Engineer: An arginine stands out from a loop at the site we are looking at, on a bacterial thioredoxin-like fold domain-containing protein. The target sequence is: MAATRKIEVFSAGCAVCEDTIALINKIACPSCEVEILDMHKPEVSKKAKRYGIRSVPAVVVDGKLADCCAGRGPDEAALRAAGLGRPL

The starting minibinder, 69 residues long, is: SREALEDVRAFGRWLRSYVPYMREILGLSREELREEVRGHARHMLERYPDDPEARRLVLEQEREMIRRL

Analyst: Two binder helices meet that site. The first lies along target A12, M39 and H40, the second runs past target V56 to D19, and the turn between them meets the arginine, R54. All structures and binding outcomes here are computed predictions, and none comes from an assay. Each design is compared with the template, the best binder so far.

Engineer: Take Y18F, L26F, E32I and R47V. Binder Y18 touches target A12, M39, H40 and V56, and L26 touches M39, K49 and R54. E32 and R47 form salt bridges with target R54 and D19, respectively.

Analyst: The design ranks lower, with no reliable placement on the target. Removing both salt bridges is a plausible cause, but the four changes can't be separated.

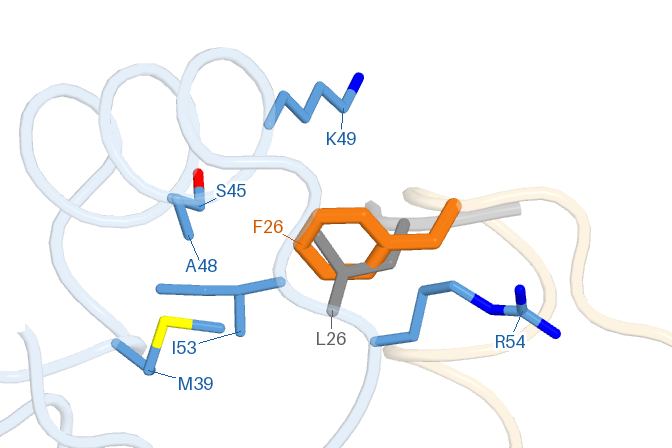
L26F near target M39, K49 and R54, with the old side chain gray, the new one orange and target residues blue. Only one of the repeated predictions is pictured each time, with dashes for its possible hydrogen bonds; the text counts only contacts that most of the models share.

Engineer: What about Y18I alone, replacing the ring that lies against target A12, M39, H40 and V56?

Analyst: It is predicted to bind more weakly, and its pose is uncertain. In this template, the smaller isoleucine may not cover that patch as well.

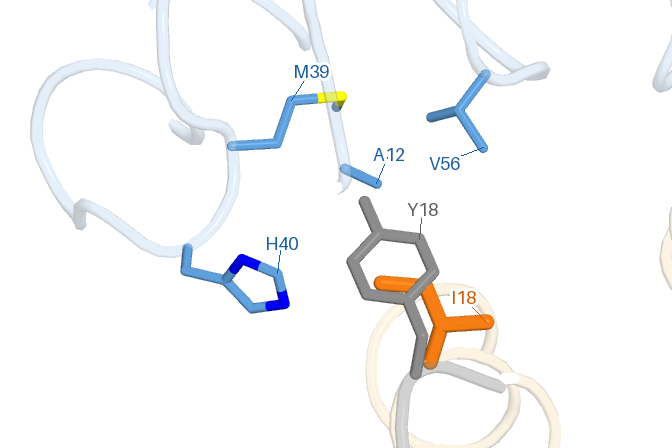
Y18I beside target A12, M39, H40 and V56.

Engineer: And W14V? The tryptophan rests on target A12 and C14 and hydrogen-bonds to the A12 backbone.

Analyst: A predicted loss. Valine keeps only the C14 contact, and binder H40 stops packing against target V56. The side chain is probably too short to reach A12.

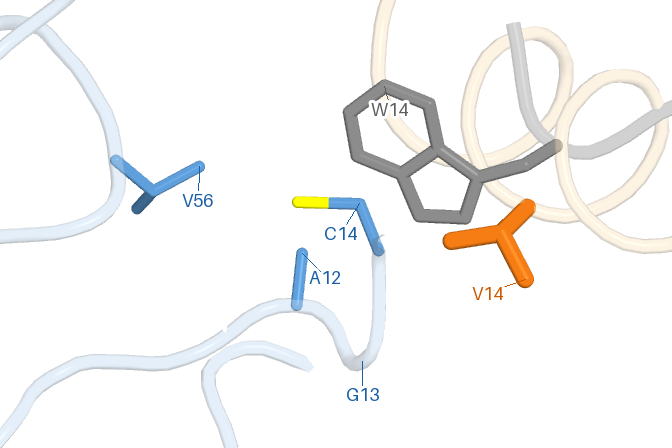
W14V beside target A12, G13, C14 and V56.

Engineer: Consider L26F, H40N and R47A. L26 touches target M39, K49 and R54, and R47 pairs with D19. Binder H40 lies against target C14, V16 and V56 and hydrogen-bonds to the V56 backbone.

Analyst: Predicted affinity is far lower, and no clear binding mode emerges. Disturbing two polar anchors on the second helix may be responsible, though the phenylalanine could contribute.

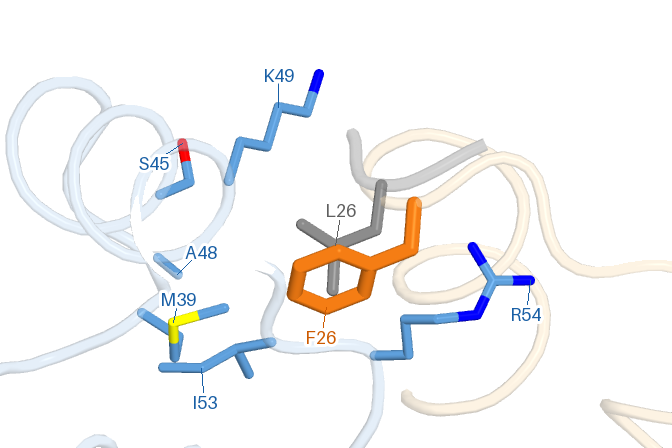
L26F among target M39, A48, K49 and R54.

Engineer: How about W14F, I25E, E36N and H43Y? W14 touches target A12 and C14, and the I25 backbone bonds to K49. E36 hydrogen-bonds to target S55 and the V56 backbone, while H43 meets A15, V16 and D19.

Analyst: This ranks higher and becomes the template. Y43 keeps the hydrogen bond to target D19 and extends to G73 and P74. N36 bonds to target S55 and the R54 backbone, F14 touches C14, and E25 retains the K49 bond. Binder Y18 and Y21 gain hydrogen bonds to the target's V56 backbone and S45. Wider coverage and rearranged bonding may both help, but no single change can take the credit.

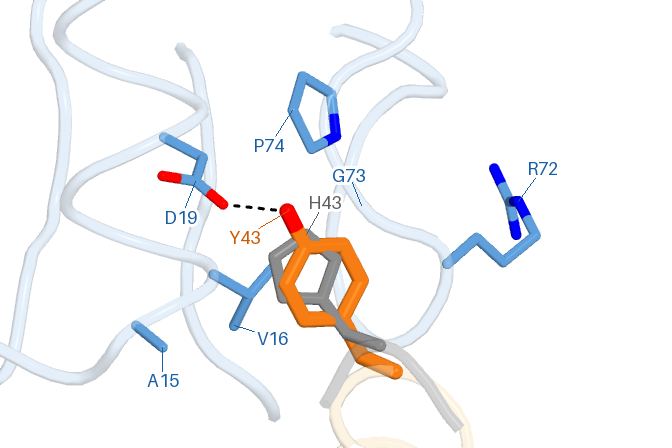
H43Y near target V16, D19, G73 and P74.

Engineer: What does H40I do? That binder histidine now touches target C14 and V56, still bonding to the V56 backbone.

Analyst: The change is computed to be unfavorable. Isoleucine only grazes target V16 and G71. It has no side-chain hydrogen-bonding group, so it probably leaves that stretch of target backbone short of a partner.

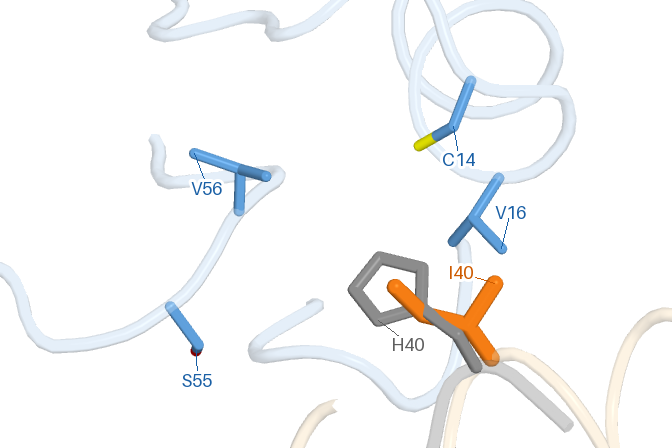
Binder H40I beside target C14, V16, S55 and V56.

Engineer: Take Y21F, L28Y, E32A and Y43S. Y21 bonds to target S45 and the M39 backbone, L28 and E32 meet R54, and Y43 covers V16, D19, G73 and P74.

Analyst: A large predicted loss, without a dependable pose. The design removes a hydroxyl, a charge and a broad ring that all served the interface, and their costs may add up.

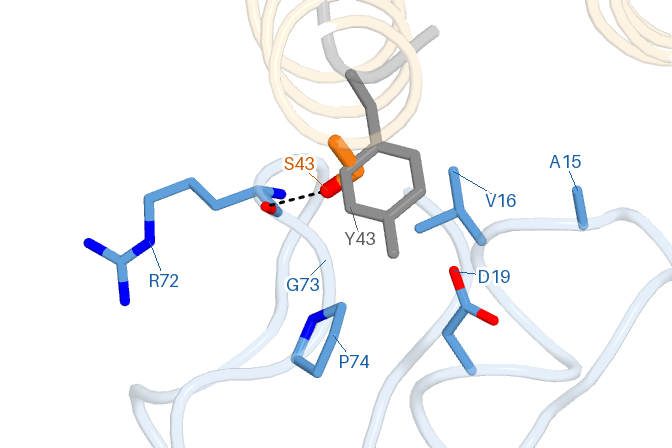
Y43S near target V16, D19, G73 and P74.

Engineer: And Y21R alone? Besides making those two hydrogen bonds, the tyrosine lies against target M39, H40 and S45.

Analyst: It is predicted to bind more tightly, so R21 is carried forward. The arginine touches only target H40. Binder L26 gains target A48 and K49, M22 shifts from M39 to R54, and E25 loses its K49 bond. R21's own contacts don't explain the gain, which may come from its neighbors settling differently.

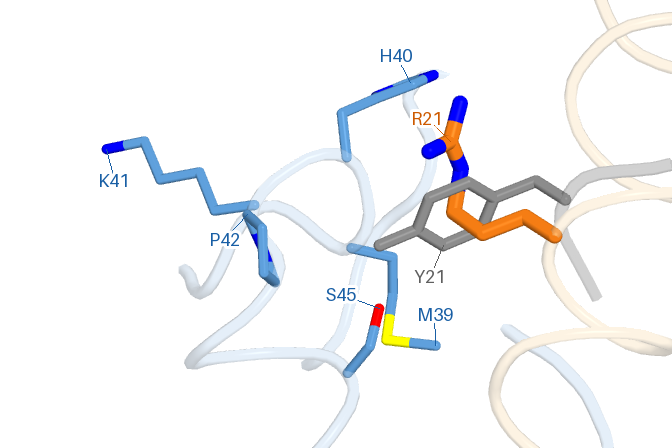
Y21R beside target M39, H40, P42 and S45.

Engineer: What about S17T, where the serine hydrogen-bonds to target H40?

Analyst: Predicted affinity is essentially unchanged, and the template keeps serine. Threonine makes the same bond, presumably through its own hydroxyl, although the backbone bond from binder G27 to target R54 disappears.

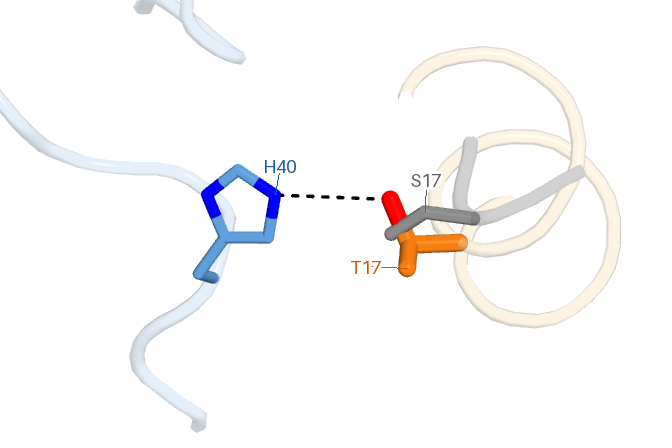
S17T beside target H40.

Engineer: Consider F14Y, R21V, L28F and R47G. F14 touches target A12 and C14, R21 touches H40, L28 meets R54, and R47 rests on A15 while pairing with D19.

Analyst: The design ranks far lower and cannot be placed with confidence. Glycine removes the salt bridge and tends to destabilize helices, making it one suspect among the four.

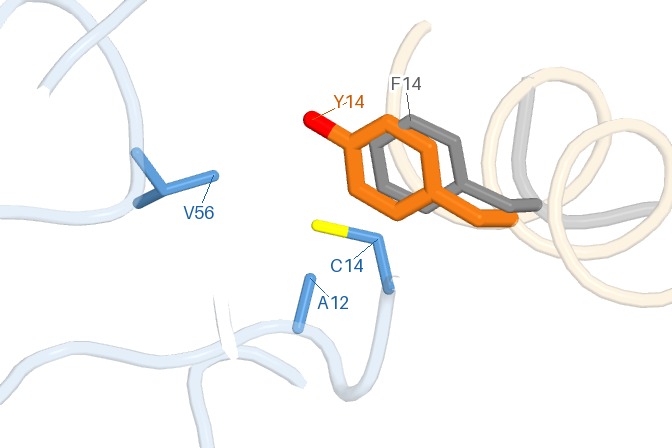
F14Y near target A12, C14 and V56.

Engineer: How do M22R, Y43I and R47N fare? M22 touches target R54. Y43 and R47 both engage target A15 and D19, with the tyrosine also covering V16, G73 and P74.

Analyst: They are computed to be strongly unfavorable, with no trustworthy pose. Both partners of target D19 are replaced, and a positive charge near target R54 could be repelled.

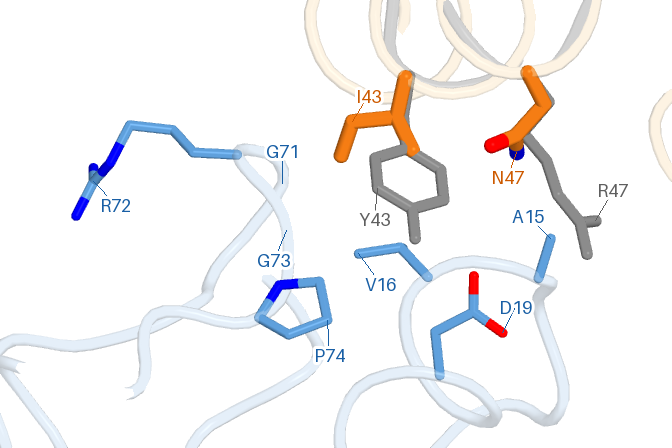
Y43I and R47N, laid onto the earlier design's pose, near target A15, V16, D19 and P74.

Engineer: What about R47K alone, at that contact with target A15 and D19?

Analyst: It ranks about the same, so the template stays. Lysine only brushes those two residues, but keeping a positive charge near the aspartate may be enough.

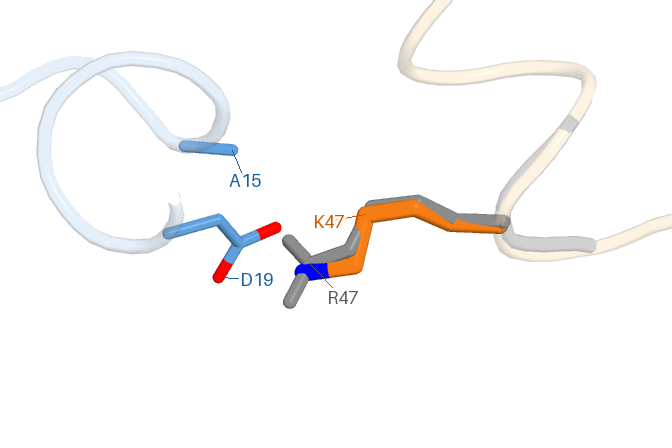
R47K beside target A15 and D19.

Engineer: Take A10L, Y18I and R47K together. A10 has no steady target contact, Y18 now touches target V56 and bonds to its backbone, and R47 meets A15 and D19.

Analyst: A predicted gain, and all three enter the template. L10 lightly touches target G13 and C14, I18 fits against A12, M39 and H40, and K47 forms the D19 salt bridge. Binder D7 also reaches target A15. Since Y18I alone ranks lower in the starting binder and R47K alone is neutral, the benefit may depend on L10 or on the altered surroundings of position 18.

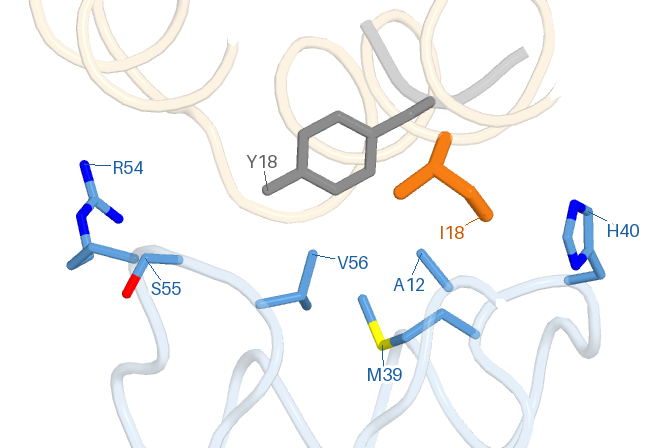
Y18I among target A12, M39, H40 and V56.

Engineer: And K47I, replacing the lysine paired with target D19?

Analyst: It is predicted to bind far more weakly. Isoleucine just skims target A15, the salt bridge is gone, and binder D7 loses its A15 contact. With arginine and lysine roughly interchangeable, this single change suggests that positive charge is what matters here.

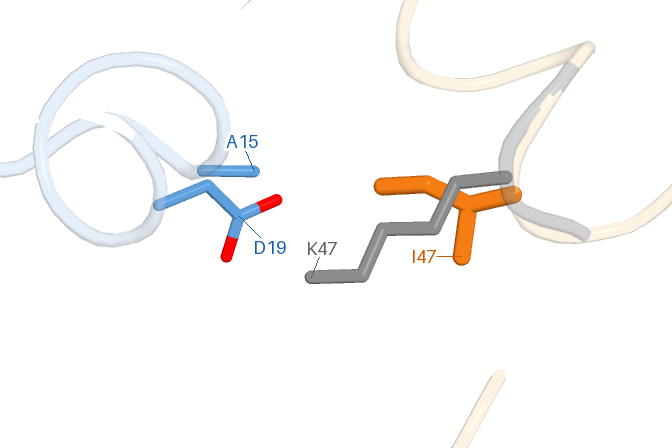
K47I beside target A15 and D19.

Engineer: How about F14Y, R21S and H40M? F14 touches target A12 and V56, and R21 now bonds to the target backbone at M39 and H40. Binder H40 meets target V16 and bonds to the V56 backbone.

Analyst: Predicted affinity is much lower. Y14 shifts to target G13 and C14, S21 hardly reaches M39 and S45, and M40 only grazes V56. Losing hydrogen bonds to the target backbone from both helices is a likely reason.

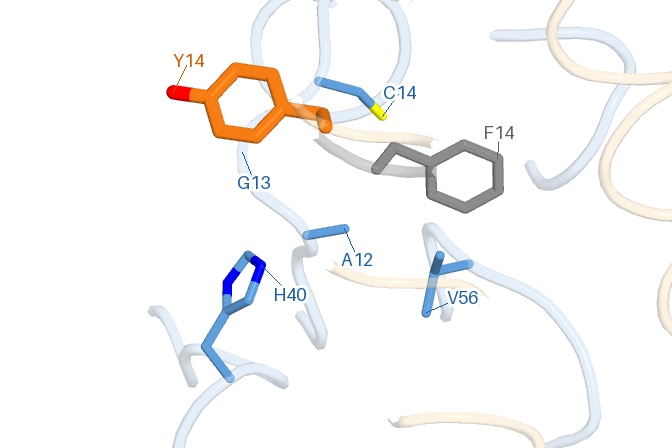
F14Y near target A12, G13, C14 and V56.

Engineer: What does E32F do? The glutamate forms the salt bridge with target R54.

Analyst: A large predicted loss. Phenylalanine lies against R54, but the charge pair is gone, as is the backbone bond from binder L26 to that arginine. The glutamate probably both balances the charge and holds R54 in position for the binder's turn.

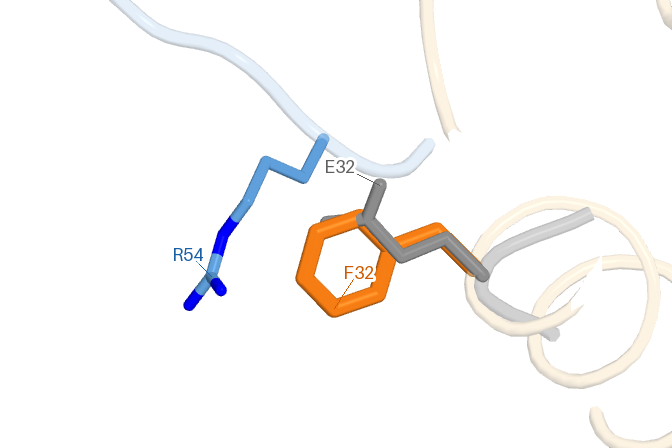
E32F beside target R54.

Engineer: Consider D7S, F14M and E25D. D7 touches target A15, F14 rests on A12 and V56, and E25 has only faint contact with S45 and K49.

Analyst: This ranks far lower. S7 makes no steady contact and M14 moves to target G13. D25 gains a hydrogen bond to target S45, while binder R21 loses its bond to the M39 backbone. The lost contacts seem to outweigh the new ones, though each change's share is unknown.

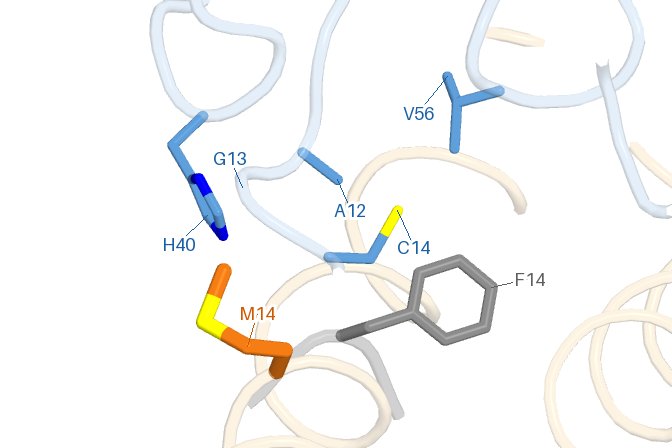
F14M near target A12, G13, C14 and V56.

Engineer: Which design is best overall?

Analyst: The one carrying A10L, W14F, Y18I, Y21R, I25E, E36N, H43Y and R47K. It ranks far higher than the start, and its interface is predicted with confidence. Its sequence is: SREALEDVRLFGRFLRSIVPRMREELGLSREELRENVRGHARYMLEKYPDDPEARRLVLEQEREMIRRL

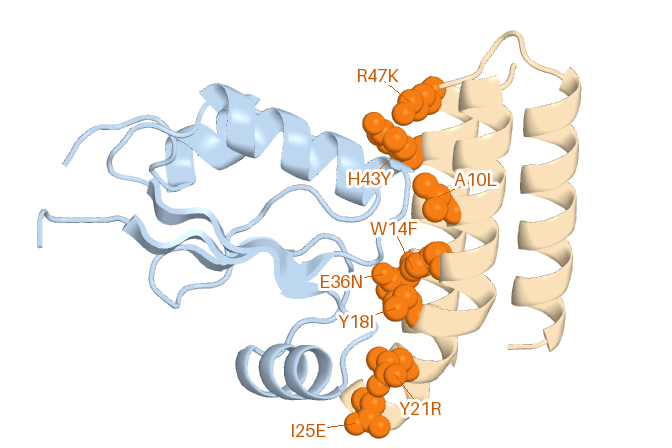
The whole final complex, with the target pale blue, the binder pale orange and side chains that differ from the start as orange spheres.

Engineer: So what does this target want from a binder?

Analyst: The predictions favor three polar anchors, each supported by a single change: an acid at binder position 32 for target R54, lysine or arginine at 47 for target D19, and histidine at 40 for the target's V56 backbone. Arginine is also preferred over tyrosine at 21.

With less certainty, because they arrive in groups, they favor tyrosine at 43 across target V16, D19 and P74, asparagine at 36 beside R54 and S55, and phenylalanine at 14 against A12 and V56. Isoleucine at 18 suits the patch around target M39 only in some settings. The binder's leucines at 26 and 28 remain, and every design making either aromatic ranks lower, though always alongside other changes. Above all, the predictions argue against shrinking position 14 to valine or trading any of the three polar anchors for a hydrophobic side chain.